The starting design is an antibody Fv directed at a Sel1 repeat family protein from Saccharospirillaceae, and how it sits on that target is uncertain: it cannot be placed with confidence. All structures and binding outcomes here are computed, and none has been measured.

Target sequence: MTAVMFAVLNWVFHRRWLTRYRWVHDRLMRGFRRLADRGDANAQELYGFLLLHKGTDSGARATGANYLAKVAGVSRPKAAWQMYQLYRDGLTPGFAASDEKAEHYLQLAARGGHPLAEQAMAEQVSQG

Starting design: VH: QITLKESGPTLVKPTQTLTLTCTFSGFSFSTYNFEVSWIRQPPGKALEWLASINRNDNKYYNPSLKSRLTVTKDTSKNQVVLTMTNMDPVDTATYYCARAAMGVYIYWGQGTLVTVSS VL: DIQMTQSPSSLSTSVGDRVTITCRASQDIGDDLAWYQQKPGKAPKLLIYDADTLLTGVASRFSGSGSGTDFTFTISSLQPEDVATYFCQQYDKYPWTFGQGTKLEIK

Predicted complex (target, then binder):
Amino acid sequence: MTAVMFAVLNWVFHRRWLTRYRWVHDRLMRGFRRLADRGDANAQELYGFLLLHKGTDSGARATGANYLAKVAGVSRPKAAWQMYQLYRDGLTPGFAASDEKAEHYLQLAARGGHPLAEQAMAEQVSQG
Amino acid sequence: QITLKESGPTLVKPTQTLTLTCTFSGFSFSTYNFEVSWIRQPPGKALEWLASINRNDNKYYNPSLKSRLTVTKDTSKNQVVLTMTNMDPVDTATYYCARAAMGVYIYWGQGTLVTVSS
Amino acid sequence: DIQMTQSPSSLSTSVGDRVTITCRASQDIGDDLAWYQQKPGKAPKLLIYDADTLLTGVASRFSGSGSGTDFTFTISSLQPEDVATYFCQQYDKYPWTFGQGTKLEIK
């Protein structure tokens, strides 16, 4: 199913001698987007991060954030950490600053073993 | 505060079995995606990863030492125990326990020097 | 096992100088590389993970870069407190392996 398709696309994605061709790159992006829209969690995470960090406008970054929001949790601590930062900073459309949501995602990221989240949680305990 | 501390003998004779205990606080095995690892460092040499154990009791061993190593945990005491058989003078090192976070180690014990000599 | 080759093995330079240390993996490890600082008699201290991400509280003069097999650790302006041994660690595949270290001294 989608897991096999993701593995193939991801393998091609990490081959520089293939991805240097624009048509290969464009097909990969369409493939990742298609899988992410079908609910493939690995694709939602990968494509979400690509849009968030490589997007040239606020609309693309907001779309990336929405994909990451769908998968962020203990099993995906990097996505949870990213959601914490988005709600901490309030600089992404649709993700206005929220201490409550930021704390929620911080706890998920820390429970998932994210190094920066673990440090942030330890700091809170030491000061409380 | 997250802390780890190694305890056990500091001197063992060749062929003896070393048993080290890591006692930790500020976290427990109920924390998801959590591992405790044993890592040693011979004087003046590189760190060597020995073993890891996670909350699900999955155990991982350095293949070069696997026949000599056993790692176990005691959830009620927040302890991880390393056993290493047939000690040799080349095993003289500082032994650390450390908590893994996504494969990297933020929190380390102070380390305990174990000397193996006659 | 993935071998980590670190260079140089030692380095002596002046306060304020730029320091560069390299680490090469025997196979592609993606971004799964960390840098540690270790002072004599102390446990290692994690500075950088995922090749380029600084831990909270780590001075901004420290940085990392690279991916795949070739990685670089940089101190932009050496300070007296930076005297230590620095080493890399890969965490792509068990067994986790460490570089031999670079001993950094001030002239």
């Amino acid at each position: 199913m989608t897991a096999v398709m993701f593995a193939v696309l991801n393998w091609v994605f990490h081959r520089r001698w293939l991805t240097r061709y624009r048509w290969v790159h464009d097909r990969l992006m369409r493939g990742f987007r298609r899988l992410a829209d079908r609910g493939d969690a690995n694709a939602q995470e990968l494509y979400g991060f690509l849009l968030l960090h490589k997007g040239t406008d606020s609309g693309a970054r907001a779309t990336g954030a929405n994909y990451l929001a769908k998968v962020a949790g203990v099993s995906r601590p990097k996505a949870a950490w990213q959601m914490y930062q988005l709600y901490r900073d309030g600089l992404t459309p649709g993700f206005a600053a929220s201490d409550e949501k930021a704390e929620h995602y911080l706890q998920l990221a820390a429970r998932g073993g994210h190094p920066l989240a673990e440090q942030a949680m330890a700091e809170q305990v030491s000061q409380g | 505060q997250i802390t780890l501390k190694e305890s056990g003998p500091t001197l063992v004779k060749p062929t003896q079995t070393l048993t080290l205990t890591c006692t930790f606080s500020g976290f427990s095995f109920s924390t998801y995606n959590f591992e405790v690892s044993w890592i040693r460092q011979p004087p003046g040499k590189a760190l060597e990863w020995l073993a890891s154990i996670n909350r699900n009791d999955n155990k991982y061993y350095n293949p070069s030492l696997k026949s000599r190593l056993t790692v176990t945990k005691d959830t009620s005491k927040n302890q991880v125990v390393l056993t290493m058989t047939n000690m040799d003078p080349v095993d003289t090192a500082t032994y650390y326990c450390a908590r893994a976070a996504m494969g990297v180690y933020i929190y380390w014990g102070q380390g305990t020097l174990v000397t193996v000599s006659s | 096992d993935i071998q980590m080759t670190q260079s140089p093995s030692s380095l002596s330079t002046s306060v304020g100088d730029r320091v560069t240390i390299t680490c090469r993996a025997s196979q592609d490890i993606g971004d799964d590389l960390a840098w540690y600082q270790q002072k004599p008699g102390k446990a290692p201290k994690l500075l950088i993970y995922d090749a380029d991400t600084l831990l909270t509280g780590v001075a901004s003069r420290f940085s990392g870069s690279g991916s795949g097999t070739d990685f670089t650790f940089t101190i932009s302006s050496l300070q007296p407190e930076d005297v230590a041994t620095y080493f890399c660690q890969q965490y792509d595949k068990y067994p986790w392996t460490f570089g031999q270290g670079t001993k950094l001294e001030i002239k």

Binder residues carry H: or L: for the heavy or light chain, and target residues have no prefix. Numbering runs sequentially along each chain, without an antibody numbering scheme.

## Step 1: H:Y32I

The thing to know about H:Y32I is that it is predicted to weaken the interaction. It trades an aromatic ring in CDR-H1 for a branched aliphatic side chain, but neither version has a reliable pose to explain the loss. The start remains the running best.

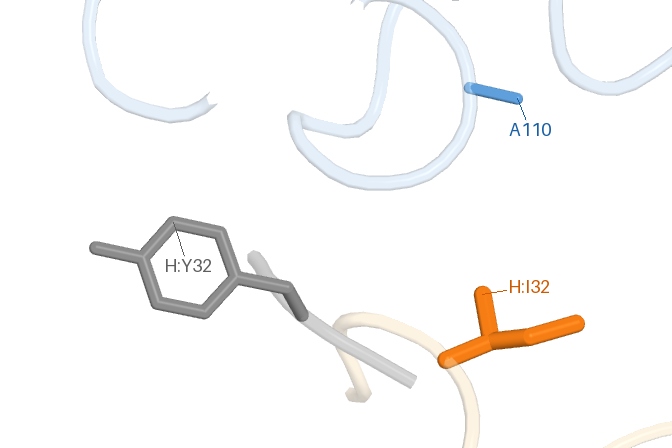
H:Y32I near A110, with the old binder laid onto the new pose, the old side chain gray, the new one orange and the target blue. Dashes in these pictures mark polar contacts in a single prediction; the discussion ignores those that don't recur across predictions.

## Step 2: L:T56S

If the binder takes on L:T56S, its engagement with the target will likely be impaired. This CDR-L2 residue keeps its hydroxyl and loses a methyl group. The pose is still too uncertain to say why that matters, and the change is dropped.

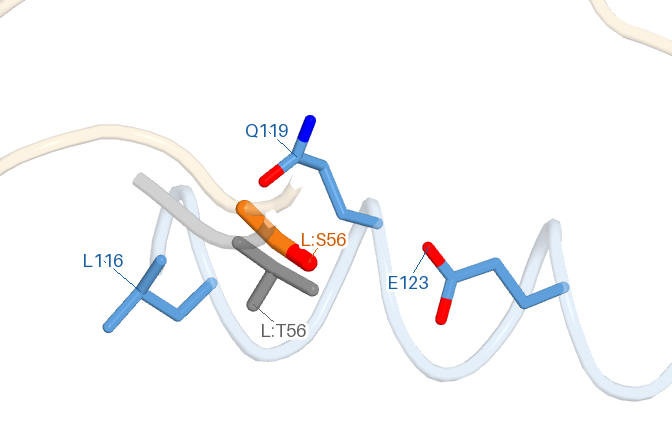
L:T56S with L116, Q119 and E123.

## Step 3: H:I106Q

Relative to the running best, H:I106Q is predicted to favor complex formation. The binder now has a credible pose, with this CDR-H3 glutamine lying against P115. Its methylene groups may suit the proline ring, though there are no trustworthy earlier contacts to compare. The change is kept.

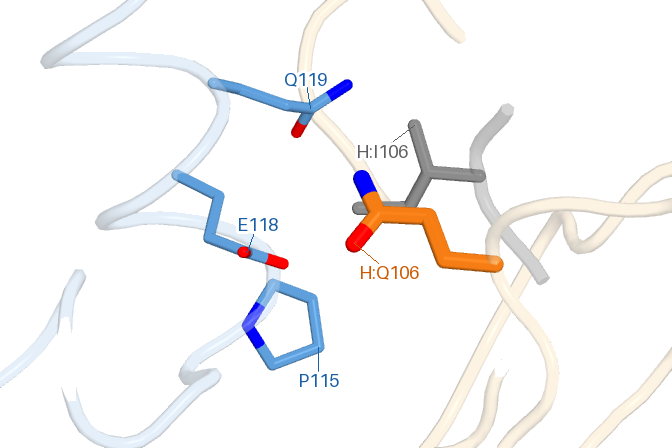
H:I106Q with P115, E118 and Q119.

## Step 4: L:Y49I

In predicted binding, the L:Y49I variant is improved. The framework tyrosine rests on P115 and L116, while isoleucine touches only P115. Elsewhere, H:Y32 moves from R111 to V74 and S75, and H:N33 gains a hydrogen bond to the V74 backbone. The smaller side chain may let the whole Fv settle differently. This becomes the running best.

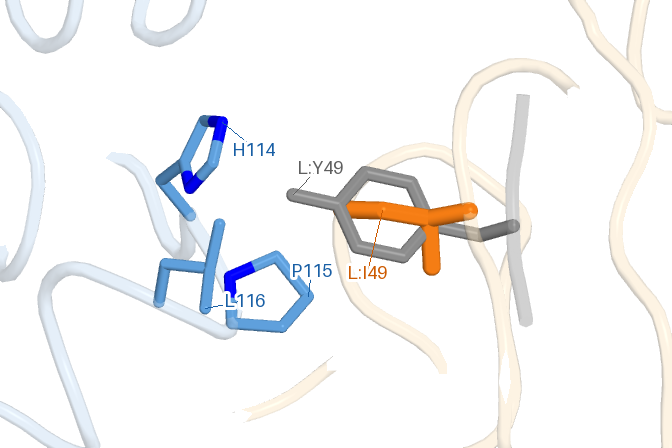
L:Y49I with H114, P115 and L116.

## Step 5: L:T53P

The modeled complex suggests that L:T53P greatly loosens binding. The CDR-L2 threonine only grazes L116, yet with proline the binder can no longer be placed reliably. Proline restricts the backbone and removes an amide hydrogen, so it may distort the loop. Threonine stays.

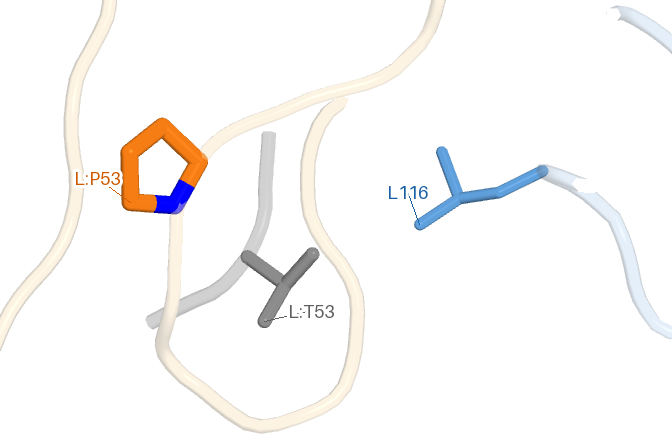
L:T53P with L116.

## Step 6: H:Q106V

H:Q106V is expected to leave the interaction about where it is. Valine meets P115 as glutamine does, so the amide seems dispensable. The contacts do not explain why the similar isoleucine fares worse in the starting design. The running best keeps glutamine.

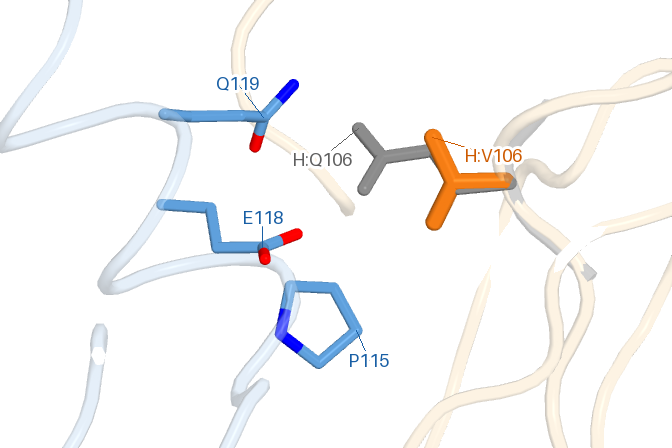
H:Q106V with P115, E118 and Q119.

## Step 7: H:N33W/H:A101T/L:I49Q

With H:N33W/H:A101T/L:I49Q, engagement is predicted to be severely impaired. Beforehand, H:N33 in CDR-H1 bonds to the V74 backbone, H:A101 in CDR-H3 sits against G113, and L:I49 meets P115. Afterward, there is no dependable pose. Added bulk or lost hydrophobic packing could be responsible, but the effects cannot be separated. All three are discarded.

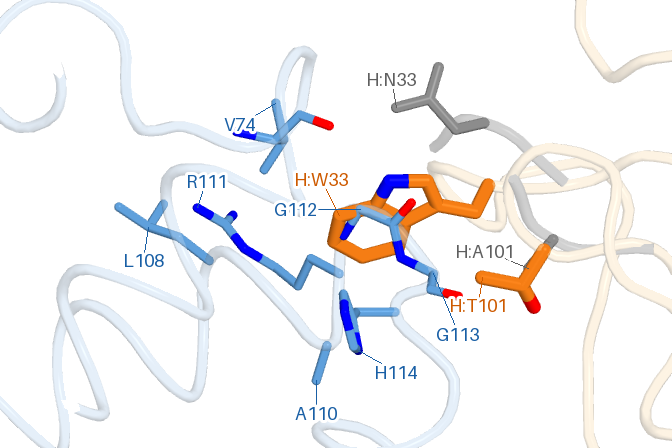
H:N33W and H:A101T laid onto the earlier design's pose, with target residues including V74, R111, G112 and G113.

## Step 8: H:A101G

Against the running best, H:A101G favors complex formation in the model. Without the methyl group, contact with G113 becomes faint. However, H:N33 gains a backbone-to-backbone hydrogen bond with R111, and H:Y32 leaves V74 and S75 for A110 and R111. Glycine's small size or flexibility may let the neighboring CDR-H1 reach this stretch of backbone. The change carries forward.

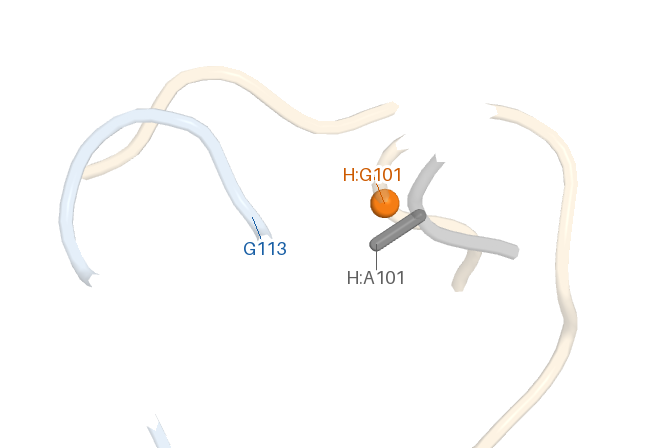
H:A101G with G113.

## Step 9: H:Q106V/L:L54Y/L:T56S

Binding-wise, the H:Q106V/L:L54Y/L:T56S variant is predicted to be impaired. Valine still meets P115, and L:54 in CDR-L2 only brushes L116 with either side chain. Serine keeps the packing and backbone hydrogen bond with Q119 but loses threonine's additional hydrogen bond to it. That is a plausible cause given step 2, though it is not isolated here. Nothing is kept.

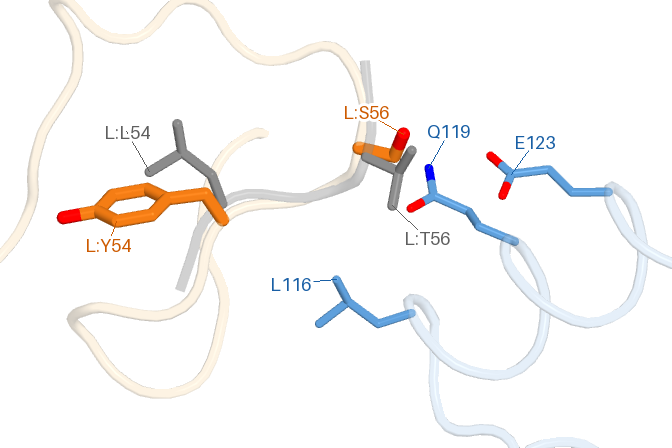
L:T56S and L:L54Y with L116, Q119 and E123.

## Step 10: H:T31I

The modeled complex suggests that H:T31I makes no appreciable difference to binding. Both side chains only skim R111, so this CDR-H1 position seems too peripheral for its hydroxyl to matter. Threonine stays.

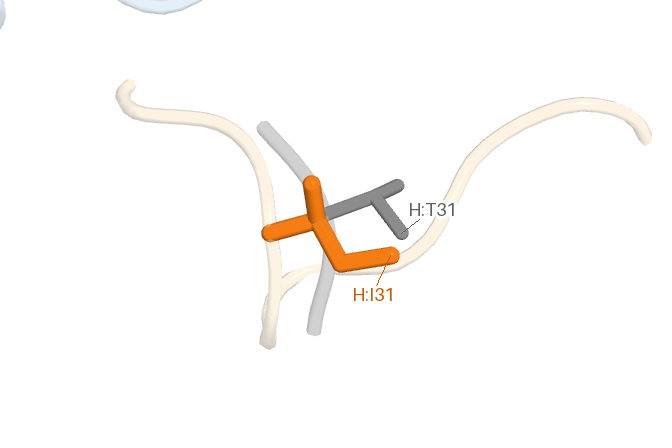
H:T31I, with no target residue close enough to be drawn.

## Step 11: H:Y32S/L:I49Y/L:T56S

The thing to know about H:Y32S/L:I49Y/L:T56S is that it sharply weakens the predicted interaction. H:S32 gives up the ring's packing on A110 and R111, and L:S56 trades a hydrogen bond to Q119 for one to E123. L:Y49 spreads across H114, P115 and L116.

Elsewhere, H:V104 leaves P115, L:D28 leaves target residue H14, and L:D31 loses its salt bridge with K78. Broader contact at one position can thus accompany losses across the interface. The set is dropped.

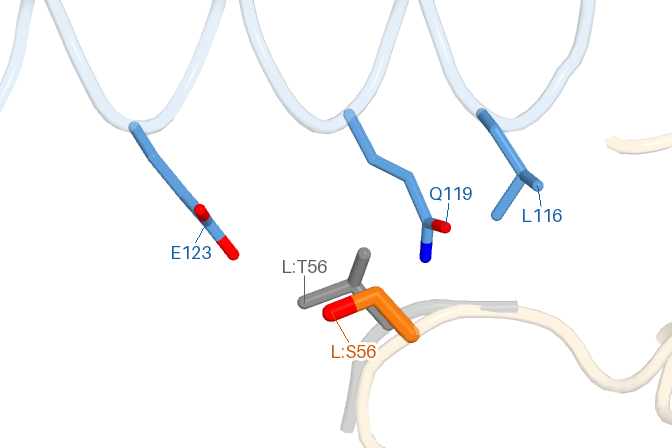
L:T56S with L116, Q119 and E123.

## Step 12: H:M102W

If the binder takes on H:M102W, its engagement is expected to suffer badly. The CDR-H3 methionine lies against P77, K78 and H114. Tryptophan exchanges K78 for P115, while H:V104 loses its own contact with that proline. A flexible chain probably fits here in a way the rigid indole cannot. Methionine stays.

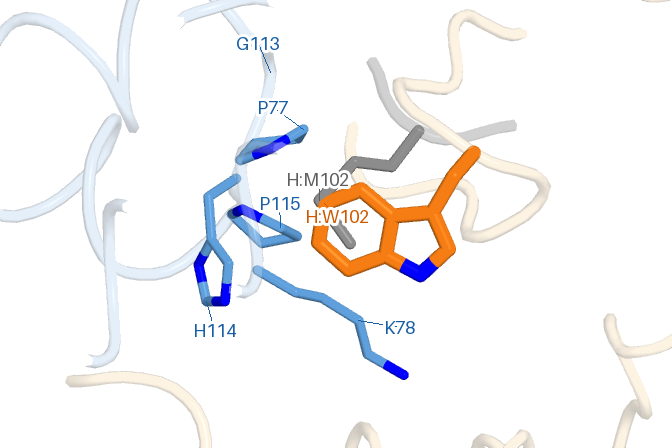
H:M102W with P77, K78, G113, H114 and P115.

## Step 13: H:N33V/H:Q106V/L:I49Y

Relative to the running best, H:N33V/H:Q106V/L:I49Y is predicted to disfavor complex formation. H:V33 retains contact with V74 and the backbone bond to R111 but loses G112. H:V106 still meets P115, and L:Y49 adds L116.

As in step 11, the contacts of H:V104 with P115, L:D28 with H14 and L:D31 with K78 disappear. Both variants contain L:Y49, which makes it a suspect, consistent with step 4. None of the changes carries forward.

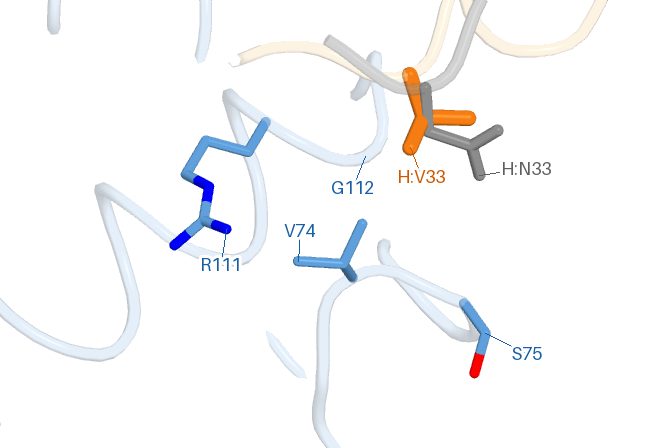
H:N33V with V74, S75, R111 and G112.

## Step 14: H:Y32G/L:D31N/L:L54I

In computed binding, the H:Y32G/L:D31N/L:L54I variant is improved. The contacts do not explain why. Glycine gives up the packing on A110 and R111 for a faint touch on R111, and asparagine in CDR-L1 replaces the K78 salt bridge with a glancing contact. L:54 stays at the edge of L116. No single change can take the credit, and all three enter the running best.

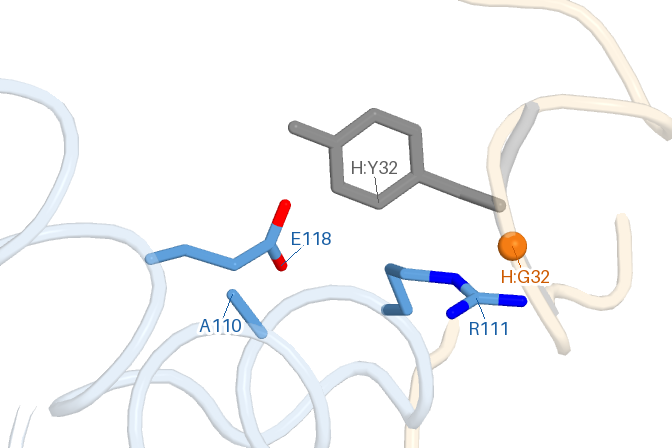
H:Y32G with A110, R111 and E118.

## Step 15: L:I54L

The model suggests that L:I54L leaves binding essentially unchanged. Either isomer hardly reaches L116. This reversal implies that the previous gain comes from one or both of the other changes. Isoleucine stays.

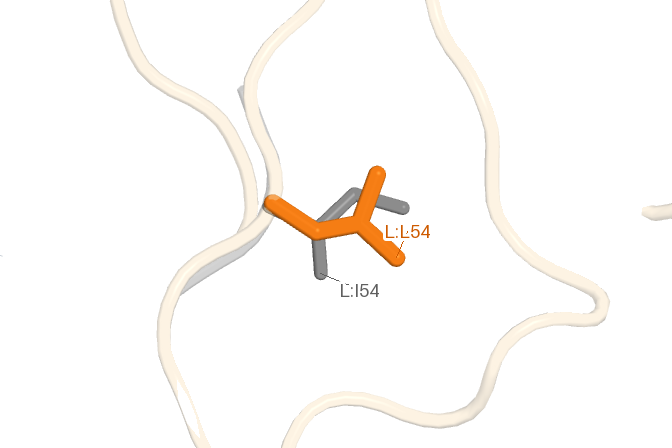
L:I54L, with no target residue near enough to be drawn.

## Step 16: L:I54E

L:I54E is predicted to leave the interaction much as it is. Glutamate also just grazes L116, and H:N33 picks up contact with G112 to no clear benefit. Tolerance of a charge suggests that L:54 lies largely outside the interface. The running best stands.

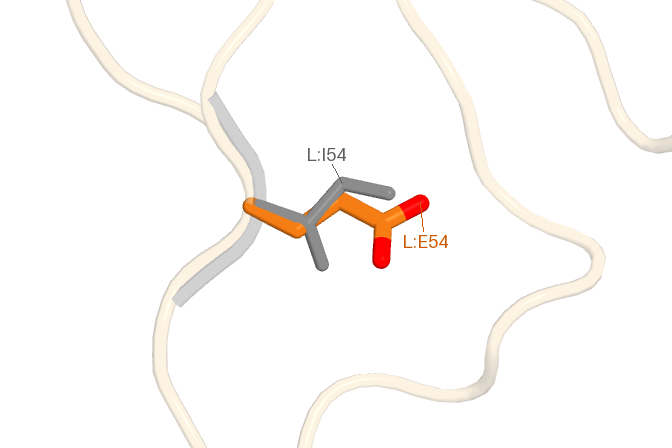
L:I54E, with no target residue within drawing range.

## Step 17: H:R99K/L:N31S/L:I49L

With H:R99K/L:N31S/L:I49L, engagement is expected to be impaired. Lysine in CDR-H3 preserves the salt bridge with E118, and leucine still meets P115. Serine loses the faint K78 contact, and H:V104 comes away from P115. These conservative changes may together disturb the fit around the proline, and they are dropped.

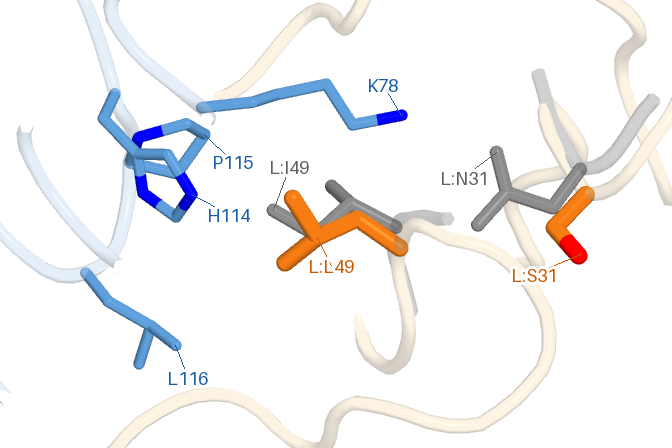
L:I49L and L:N31S with K78, H114, P115 and L116.

## The best design

The overall best is the step 14 design, which carries H:Y32G/H:A101G/H:I106Q/L:D31N/L:Y49I/L:L54I. It is predicted to bind far better than the start, and its interface is modeled with confidence.

Final design: VH: QITLKESGPTLVKPTQTLTLTCTFSGFSFSTGNFEVSWIRQPPGKALEWLASINRNDNKYYNPSLKSRLTVTKDTSKNQVVLTMTNMDPVDTATYYCARAGMGVYQYWGQGTLVTVSS VL: DIQMTQSPSSLSTSVGDRVTITCRASQDIGNDLAWYQQKPGKAPKLLIIDADTILTGVASRFSGSGSGTDFTFTISSLQPEDVATYFCQQYDKYPWTFGQGTKLEIK

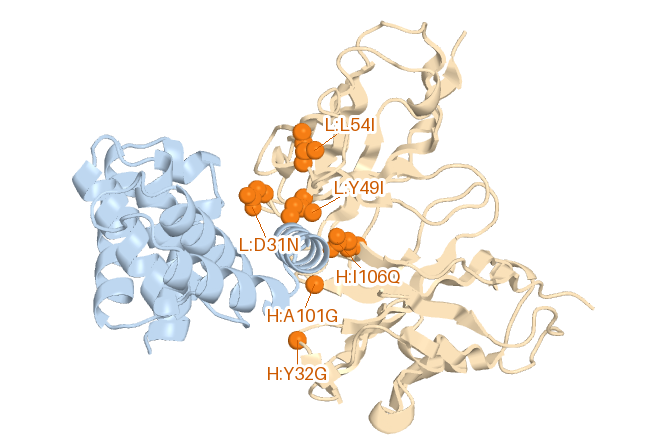
The final complex, with the target pale blue, the binder pale orange and side chains that differ from the start as orange spheres.

## What this target wants

The predictions favor close packing around P115, supplied by H:V104, H:Q106, L:L46, L:I49 and L:L55. Isoleucine is preferred to tyrosine at L:49, and glutamine or valine serves at H:106. Beside this cluster, they favor a flexible methionine at H:102 against P77, K78 and H114, and glycine at H:101, near where H:F34 covers G113.

Polar contacts complete the modeled interface. H:R99 pairs with E118, L:D32 and L:D50 pair with K78, L:T56 hydrogen-bonds to Q119, and the H:N33 backbone bonds to R111, while L:D28 rests against H14. These contacts suggest keeping a base opposite E118 and acids opposite K78, although none of those charged residues is tested alone.

H:31 and L:54 look tolerant. The predictions argue against tryptophan at H:102, proline at L:53, serine at L:56 and, in the uncertain starting pose, isoleucine at H:32. They also favor checking the neighbors of any change: every variant seen to pull H:V104 off P115 is predicted to bind worse, even when the new side chain gains contacts of its own.